# Nanobody substitutions against a putative pterin-4-alpha-carbinolamine dehydratase

The target was a putative pterin-4-alpha-carbinolamine dehydratase from Actinocatenispora.

Target sequence: MGTLLSAQQVADGLRALPAWHGDTTEITRSYTAPDFLSGIRAVDAVADAAEAAGHHPDIDIRWTTITFTLVTHASGGVTEADLRLAATIDELLGTSA

Starting nanobody and first reference, numbered sequentially: QLQLQESGPGLVKPSETLSLTCTVSGGSISSFAAIWGWIRQPPGKGLEWIGHILFGEITVYNPSLENRVTISVDTSKNQFSLKLSSVTAADTAVYYCARFERSAEGRLLIDYRGQGTLVTVSS

Backbone model:
Amino acid sequence: MGTLLSAQQVADGLRALPAWHGDTTEITRSYTAPDFLSGIRAVDAVADAAEAAGHHPDIDIRWTTITFTLVTHASGGVTEADLRLAATIDELLGTSA
Amino acid sequence: QLQLQESGPGLVKPSETLSLTCTVSGGSISSFAAIWGWIRQPPGKGLEWIGHILFGEITVYNPSLENRVTISVDTSKNQFSLKLSSVTAADTAVYYCARFERSAEGRLLIDYRGQGTLVTVSS
Repeated sequence: MGTLLSAQQVADGLRALPAWHGDTTEITRSYTAPDFLSGIRAVDAVADAAEAAGHHPDIDIRWTTITFTLVTHASGGVTEADLRLAATIDELLGTSA
Repeated sequence: QLQLQESGPGLVKPSETLSLTCTVSGGSISSFAAIWGWIRQPPGKGLEWIGHILFGEITVYNPSLENRVTISVDTSKNQFSLKLSSVTAADTAVYYCARFERSAEGRLLIDYRGQGTLVTVSS
């Protein structure tokens, strides 16, 4: 679980994560893969990291465009765990090619 | 005002581990969303980003070094550290600790930097 972040804290965290957008209710990133299979492999890598962290995004796959949404449902908003997993996703997507 | 100071041995033997510590004063290493990390400048060359740590836990390393680099934080001492294993003469450089900021385009910019410390890898 985790402590809900204030609006300022979410804004500060998103400055460190420029591919992500949102507010205290959720944060979101879209990623367009070079092709369908590489997109699925990216999802698999994110899934492995999410399992290891015990924290999971909503994942929407529309052909080669994948949208990740993070919120801590048990806390009712964005927590530091959401920001940390967002940073992990960014690292994976930068190396998944 | 925030200040960063590198410390550690200036001479390291080949195949050993280079170990440096950055002491932060005038501010907290636990400052939310702060990006702490290391850069180096080999003699006669440009600056090379080594890696950084985000949210106190998420490490991002230069791919050319990633198998040899560890960056960690000690919040009780307001310090963060660099370990670079299996060094060679190519790792001789001035090492700087830094706090980074992201530009609107997402590029890492150096916000604050230490004075730098020369580390020589030599027999």

Every structure and every effect on binding described here was predicted by computer rather than measured.

## Design 1

Three binder substitutions were made: glutamate 57 to tyrosine and valine 60 to arginine in CDR2, and arginine 102 to glutamate in CDR3. Glu57 had formed a salt bridge with target Arg84, Val60 had grazed target Glu91, and Arg102 had rested against target Ala16 and Pro18.

The design ranked worse and could not be placed reliably on the target. Losing the salt bridge may have contributed.

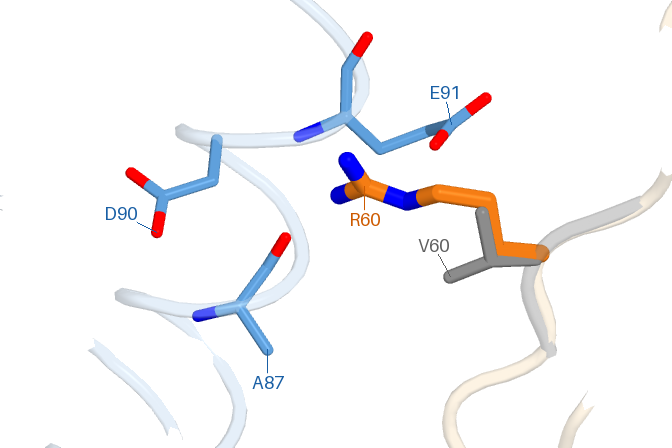
Valine 60 (gray) to arginine (orange), overlaid on the reference pose beside target Ala87, Asp90 and Glu91 (blue). These views use one predicted model apiece and draw its polar contacts as dashes; only those that persist from model to model count as bonds in the text.

## Design 2

The binder's isoleucine 35 went to alanine in CDR1, and arginine 102 to tryptophan. Ile35 had just reached target Ala16, while Arg102 had contacted both Ala16 and Pro18.

The pair was predicted to weaken binding. No dependable pose emerged, so the shortened side chain and the bulky ring were equally open to suspicion.

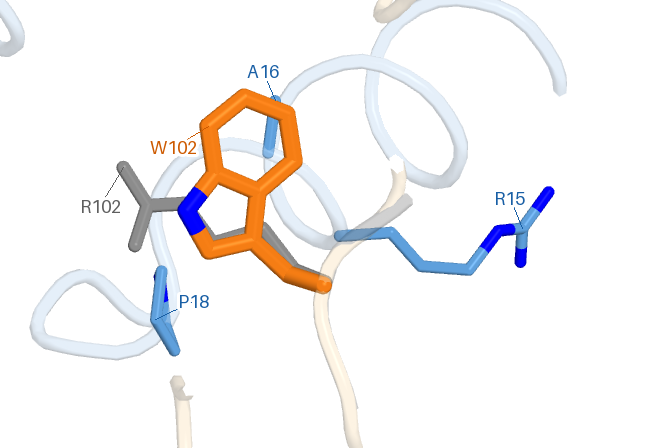
Arginine 102 to tryptophan, overlaid on the reference pose near target Arg15, Ala16 and Pro18.

## Design 3

This binder combined isoleucine 58 to alanine in CDR2 with arginine 102 to proline and glycine 106 to alanine in CDR3. Ile58 had leaned on target Arg84 and Ala87, Arg102 on target Ala16 and Pro18, and Gly106 had skimmed that same proline.

The result was a predicted loss, with uncertain contacts. Alanine 58 offered less packing surface, and the other two substitutions may have restricted the CDR3 backbone.

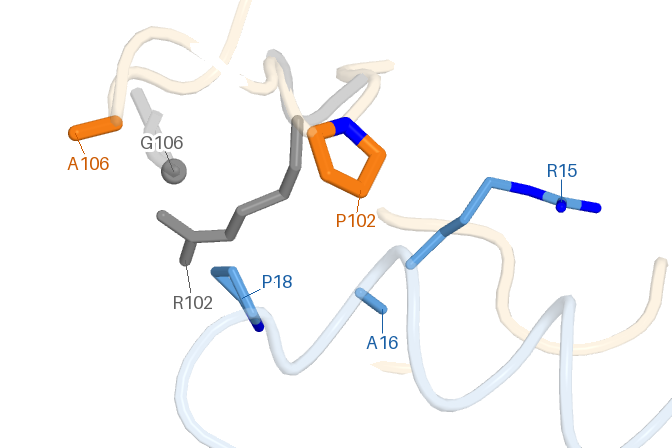
Arginine 102 to proline and glycine 106 to alanine, overlaid on the reference pose near target Arg15, Ala16 and Pro18.

## Design 4

The binder took phenylalanine 32 to leucine in CDR1, isoleucine 58 to leucine and valine 60 to phenylalanine. Phe32 had covered target Leu5, Gln9, Asp12, Glu80 and Leu83. Ile58 had met target Arg84 and Ala87, whereas Val60 had scarcely reached target Glu91.

This design was predicted to bind more tightly and became the reference. Leu32 kept target Gln9 and Asp12, Leu58 kept target Arg84, and Phe60 spread across target Ala87, Thr88 and Glu91. Binder Phe55 lost target Ala87, and binder Arg102 lost target Ala16. The new ring's coverage of the helix may have outweighed these losses, though its effect was not isolated.

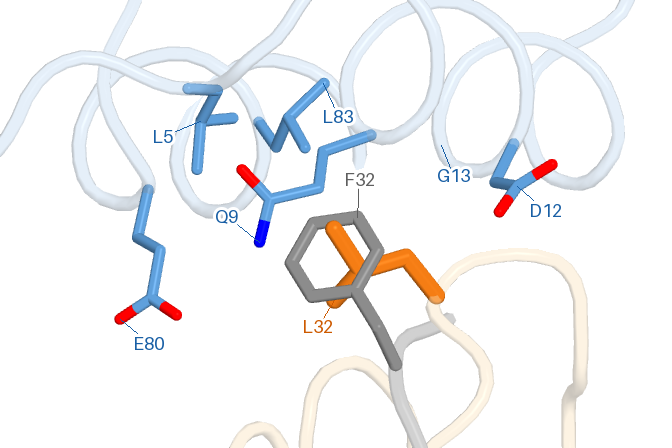
Phenylalanine 32 to leucine, with target Leu5, Gln9, Asp12, Glu80 and Leu83.

## Design 5

Leucine 58 to asparagine was paired with arginine 102 to isoleucine. In the reference, binder Leu58 had lain against target Arg84, and binder Arg102 had touched target Pro18 while forming a salt bridge with target Glu91.

A large predicted loss followed, and the binder's placement was unresolved. Removing a nonpolar contact and a charge pair together was a plausible cause.

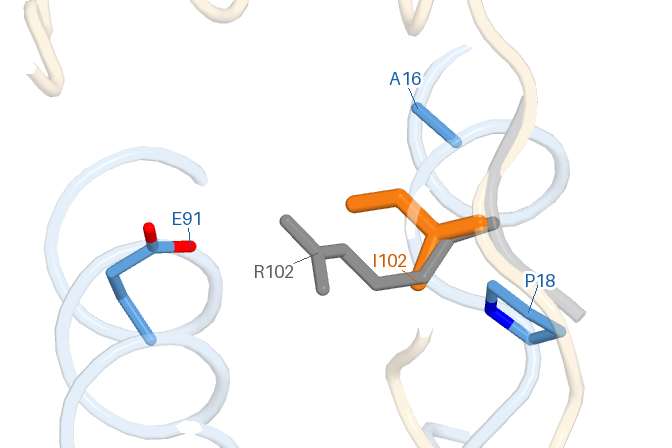
Arginine 102 to isoleucine, overlaid on the reference pose near target Ala16, Pro18 and Glu91.

## Design 6

The binder substitutions were leucine 32 to serine, phenylalanine 55 to histidine and phenylalanine 60 to tyrosine. Leu32 had contacted target Gln9 and Asp12. In CDR2, Phe55 had nestled among target Gly13, Ala16, Leu17, Leu83 and Arg84, and Phe60 had covered target Ala87, Thr88 and Glu91.

Together they were predicted to diminish binding. In a shifted pose, Ser32 hydrogen-bonded to target Glu80, His55 to target Thr88 and the Arg84 backbone, and binder His52 to target Glu91, which Tyr60 also touched. These polar contacts apparently did not repay the packing lost at binder positions 33, 35, 55 and 57.

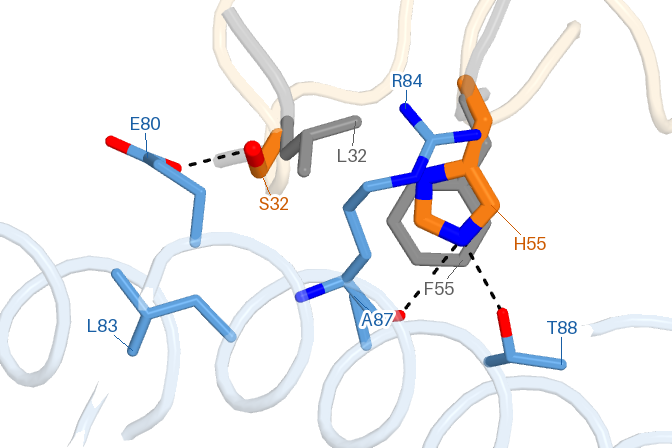
Phenylalanine 55 to histidine and leucine 32 to serine, with the old binder overlaid on the new pose near target Glu80, Arg84 and Thr88.

## Design 7

Isoleucine 35 to leucine accompanied leucine 58 to aspartate. These binder residues had rested on target Ala16 and Arg84, respectively.

The design ranked far worse and gave no trustworthy pose. Although aspartate can pair with arginine, position 58 may have needed a nonpolar surface against the target side chain, and a second acid beside binder Glu57 could have been unfavorable.

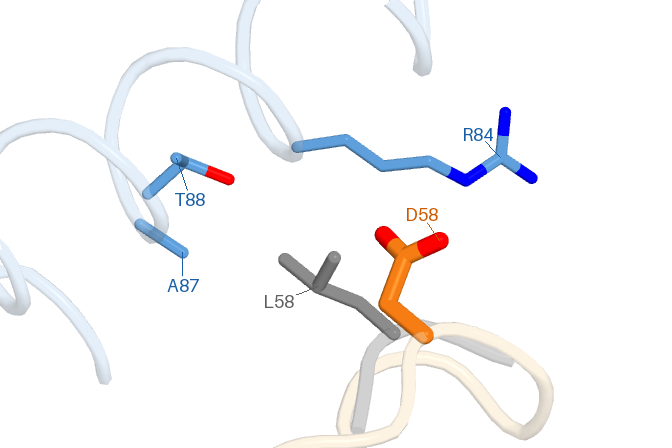
Leucine 58 to aspartate, with target Arg84, Ala87 and Thr88.

## Design 8

The binder received alanine 33 to serine in CDR1, glutamate 57 to glycine, and serine 103 to aspartate in CDR3. Ala33 had touched target Asp12 and Arg15, sharing a backbone-to-backbone hydrogen bond with Asp12. Glu57 had paired with target Arg84, and Ser103 had brushed target Pro18.

It was predicted to bind much more weakly. The new contacts could not be established, but glycine could not preserve the salt bridge, which probably mattered.

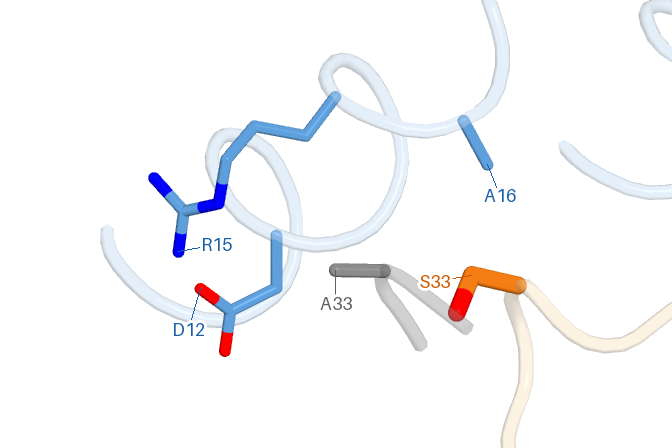
Alanine 33 to serine, with target Asp12, Arg15 and Ala16.

## Design 9

Leucine 58 to asparagine returned, with arginine 102 to methionine and serine 103 to glycine. Binder Leu58 had contacted target Arg84, Arg102 had engaged target Pro18 and Glu91, and Ser103 had lightly touched that proline.

This combination was predicted to weaken binding, and its pose remained uncertain. Methionine preserved much of arginine's length without its charge, so losing the pairing with target Glu91 was again a possible cause.

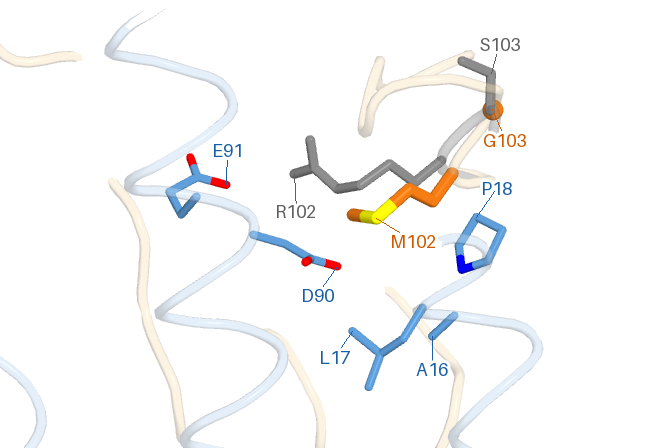
Arginine 102 to methionine and serine 103 to glycine, overlaid on the reference pose near target Pro18, Asp90 and Glu91.

## Design 10

The binder carried phenylalanine 55 to lysine, phenylalanine 60 to tyrosine and arginine 102 to threonine. Phe55 had occupied the patch around target Leu17 and Leu83, Phe60 had covered target Ala87, Thr88 and Glu91, and Arg102 had spanned target Pro18 and Glu91.

It ranked about the same, and the reference was retained. The pose was different: Lys55 met target Ala16 and Leu17, Tyr60 reached target Met1, Gln9 and Glu80, and Thr102 lay against target Glu80 and Ala81. Hydrogen bonds to the target backbone at Ala16 and Gln9 may have helped compensate. The tie therefore said little about tolerance in the original pose.

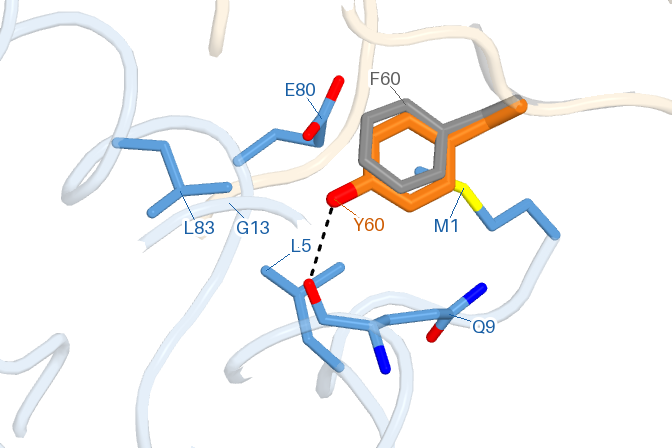
Phenylalanine 60 to tyrosine, with the old binder overlaid on the new pose near target Met1, Gln9 and Glu80.

## Design 11

Leucine 32 to glutamine, alanine 33 to lysine and phenylalanine 60 to arginine were made together. The two binder CDR1 residues had lined the target helix bearing Gln9, Asp12 and Arg15, while Phe60 had faced target Ala87, Thr88 and Glu91.

The predicted loss was large, with no reliable arrangement of the complex. Long polar or charged side chains may have fitted poorly where nonpolar ones had met the helices.

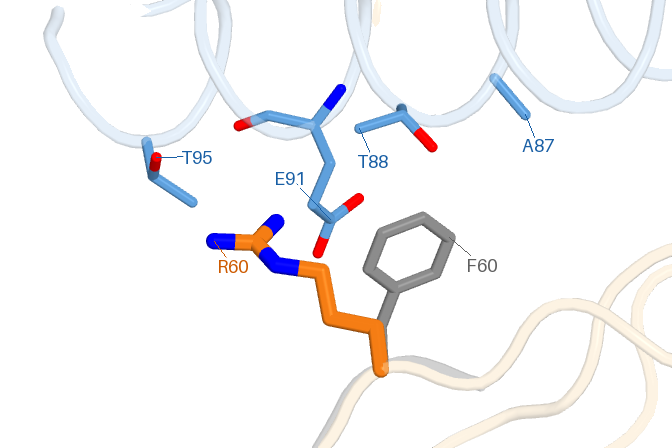
Phenylalanine 60 to arginine, overlaid on the reference pose near target Ala87, Thr88 and Glu91.

## Design 12

The binder's leucine 32 went to valine and phenylalanine 60 to proline. The former had touched target Gln9 and Asp12, the latter target Ala87, Thr88 and Glu91.

These substitutions were predicted to diminish binding sharply. No clear pose was obtained. Both replacements had less reach, and proline might also have distorted the CDR2 backbone.

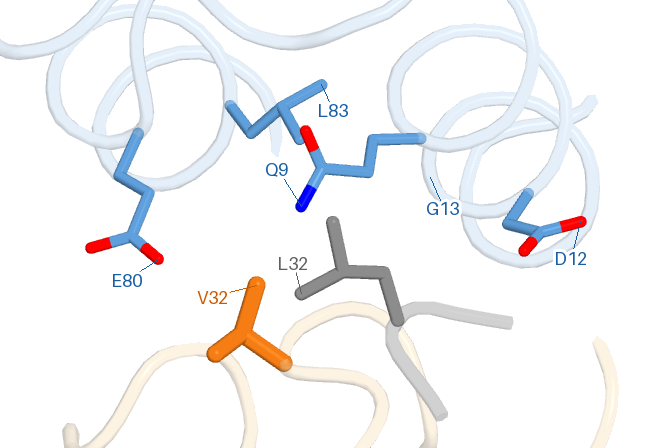
Leucine 32 to valine, overlaid on the reference pose near target Gln9, Asp12 and Leu83.

## Design 13

This binder combined leucine 32 to phenylalanine, glutamate 57 to glycine and phenylalanine 60 to valine. Leu32 had met target Gln9 and Asp12, Glu57 had paired with target Arg84, and Phe60 had covered the target helix around Thr88.

It ranked far worse, leaving its contacts undetermined. Giving up both the salt bridge and the ring at position 60 probably loosened CDR2's hold on that helix.

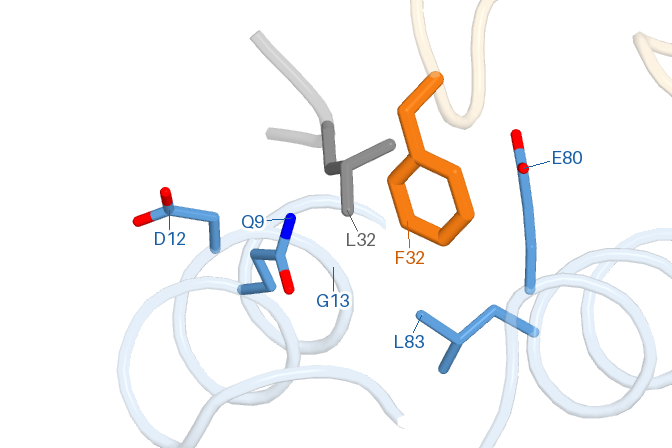
Leucine 32 to phenylalanine, with target Gln9, Asp12, Glu80 and Leu83.

## Design 14

Glutamate 57 to glycine and serine 103 to aspartate were tried as a pair. Binder Glu57 had formed the salt bridge with target Arg84, while Ser103 had only skimmed target Pro18.

The design was predicted to bind more weakly and lacked a dependable pose. The missing salt bridge seemed the likelier cause. Design 8 had fallen further, suggesting that its additional Ser33 was unhelpful in this background.

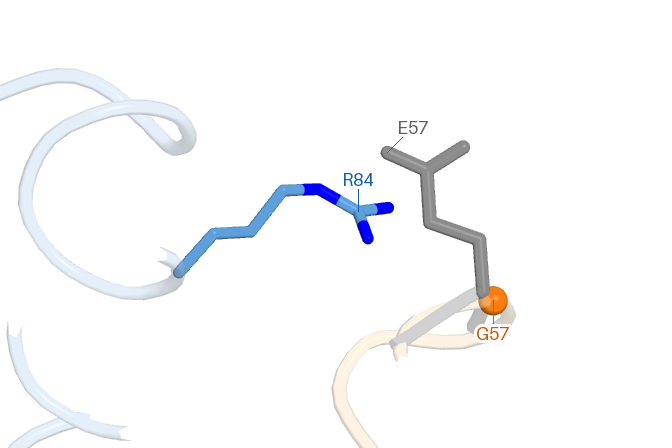
Glutamate 57 to glycine, with target Arg84.

## Design 15

The binder took glutamate 57 to aspartate and, in CDR3, alanine 104 to threonine. Glu57 had both lain against target Arg84 and paired with its charge. Ala104 had made no lasting target contact.

The pair was predicted to boost binding greatly, and this design became the reference. Asp57 kept the salt bridge, and Thr104 grazed target Pro18 and Ala19. Binder His52 gained a hydrogen bond to target Glu91, and binder Arg102 reached target Asp90, while Ala33 and Ile35 lost packing against target Asp12 and Ala16, respectively. The shorter acid may have seated CDR2 more favorably, although the two substitutions were not separated.

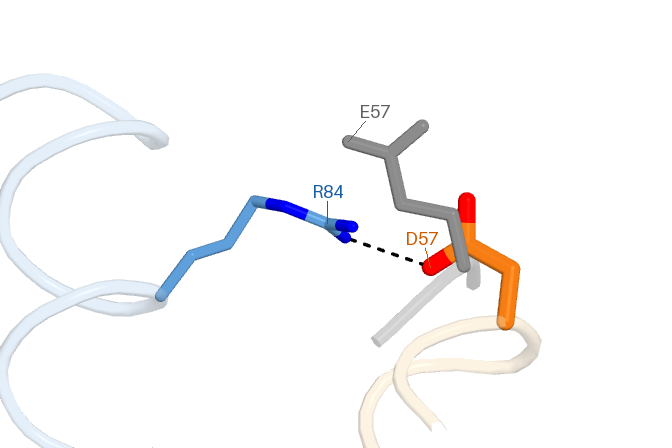
Glutamate 57 to aspartate, with target Arg84.

## Design 16

Within CDR3, serine 103 went to aspartate and glutamate 105 to threonine. Ser103 had brushed target Pro18 and Ala19, and the Glu105 backbone had hydrogen-bonded to Arg29 on a target strand.

Predicted binding was essentially unchanged, so the reference stayed. Both replacements kept those contacts, presumably because a glancing touch and a backbone bond depended little on the side chains.

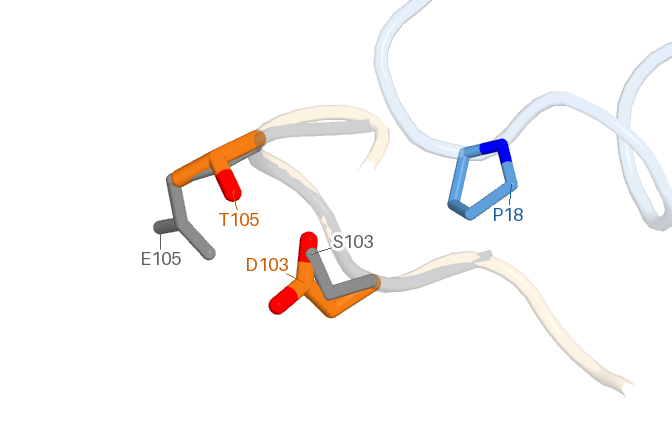
Glutamate 105 to threonine and serine 103 to aspartate, with target Pro18.

## Design 17

Alanine 33 to serine and alanine 34 to tyrosine in CDR1 joined serine 103 to aspartate. Binder Ala33 had rested on target Arg15, Ala34 had lacked a steady target partner, and Ser103 had grazed target Pro18 and Ala19.

A predicted gain made this design the reference. Ser33 hydrogen-bonded to the backbone of target Asp12, Tyr34 just reached target Ala16, and Asp103 remained peripheral. The new bond may have helped, but design 8 suggested that any benefit of serine depended on its surroundings, and Tyr34 could also have contributed.

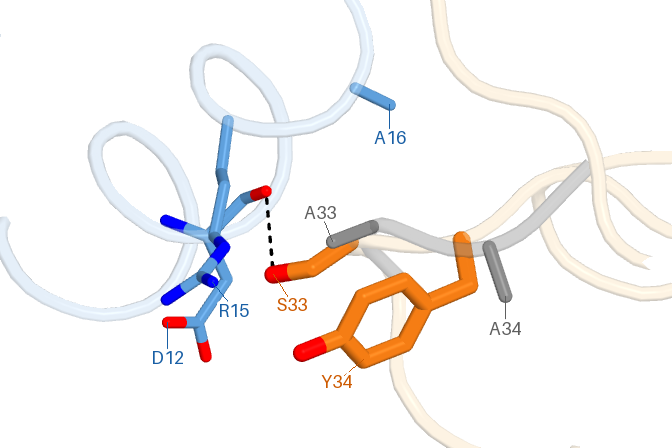
Alanine 33 to serine and alanine 34 to tyrosine, with target Asp12, Arg15 and Ala16.

## Design 18

The binder substitutions were serine 33 to alanine, aspartate 57 to glycine and phenylalanine 60 to isoleucine. Ser33 had bonded to the target's Asp12 backbone, Asp57 had paired with target Arg84, and Phe60 had covered target Thr88 and Glu91.

The design was predicted to bind far more weakly. In a shifted pose, Ala33 lay against target Asp12, while Gly57 and Ile60 scarcely reached target Arg84 and Glu91. Binder His52 and Arg102 both lost their bonds to Glu91. New contacts from binder Leu32 and Phe55 apparently could not replace this polar network.

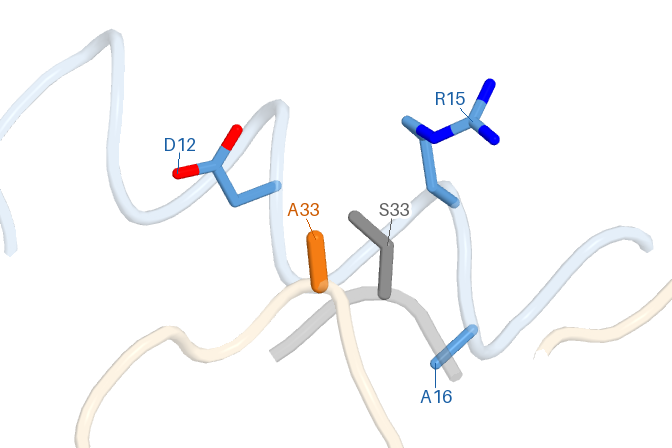
Serine 33 to alanine, with target Asp12, Arg15 and Ala16.

## Design 19

CDR3 received glutamate 101 to serine, glutamate 105 to threonine and isoleucine 110 to leucine. Only Glu105 had made a steady contact, through its backbone to target Arg29.

The design ranked level with the reference and was not carried forward. Thr105 kept the backbone bond, and Ser101 and Leu110 found no lasting target partners, which probably explained the lack of change.

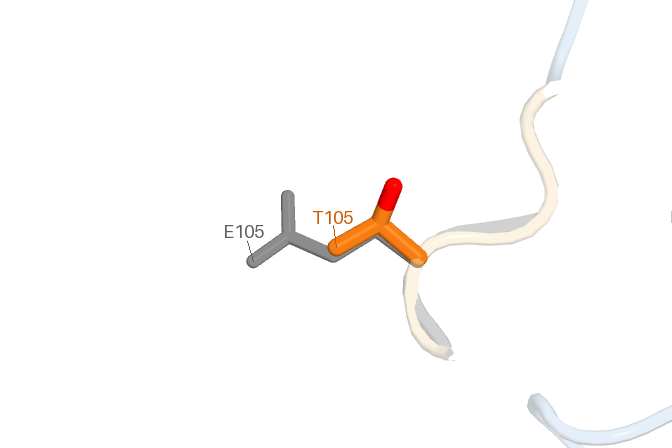
Glutamate 105 to threonine, with no target residue near enough to be drawn.

## What the predictions favored

Design 17 was the best overall and ranked far better than the start, with a confidently modelled interface. It carried Leu32, Ser33, Tyr34, Asp57, Leu58, Phe60, Asp103 and Thr104 as substitutions.

Final sequence: QLQLQESGPGLVKPSETLSLTCTVSGGSISSLSYIWGWIRQPPGKGLEWIGHILFGDLTFYNPSLENRVTISVDTSKNQFSLKLSSVTAADTAVYYCARFERDTEGRLLIDYRGQGTLVTVSS

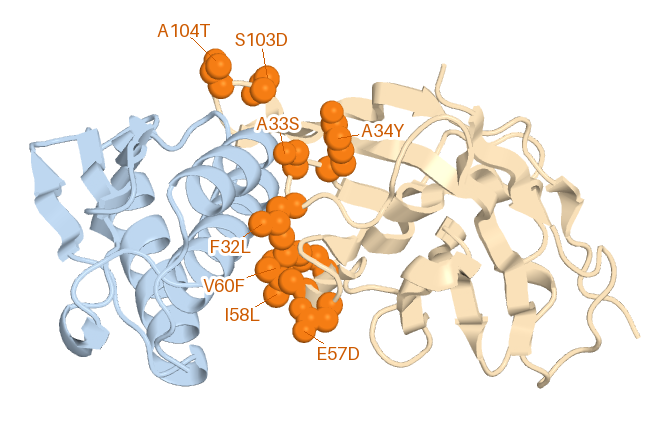
The final complex, with the target pale blue, the binder pale orange and side chains that differed from the start as orange spheres.

The predictions favored a binder that combined packing and charge pairing along the target helix from Leu83 to Glu91. In CDR2, that meant an aromatic Phe55 against target Leu83 and Arg84, a short acid at 57 and a nonpolar Leu58 against the same arginine, and an aromatic Phe60 over target Thr88 and Glu91. That glutamate also received a hydrogen bond from binder His52 and a salt bridge from binder Arg102, whose long chain touched target Pro18 and Asp90.

At the target's other helix, the preferred combination placed binder Leu32 against Gln9 and Asp12, with a small hydrogen-bond donor, Ser33, beside it. Binder positions 101, 103, 105 and 110 appeared more permissive.

The predictions disfavored designs with glycine at 57, alanine or a polar residue at 58, or arginine, proline or a smaller branched residue in place of Phe60. Replacing binder Phe55 or Arg102 accompanied a predicted loss except when the binder adopted a different pose. Because every design changed several residues, these preferences were better supported as combinations than as rules for single positions.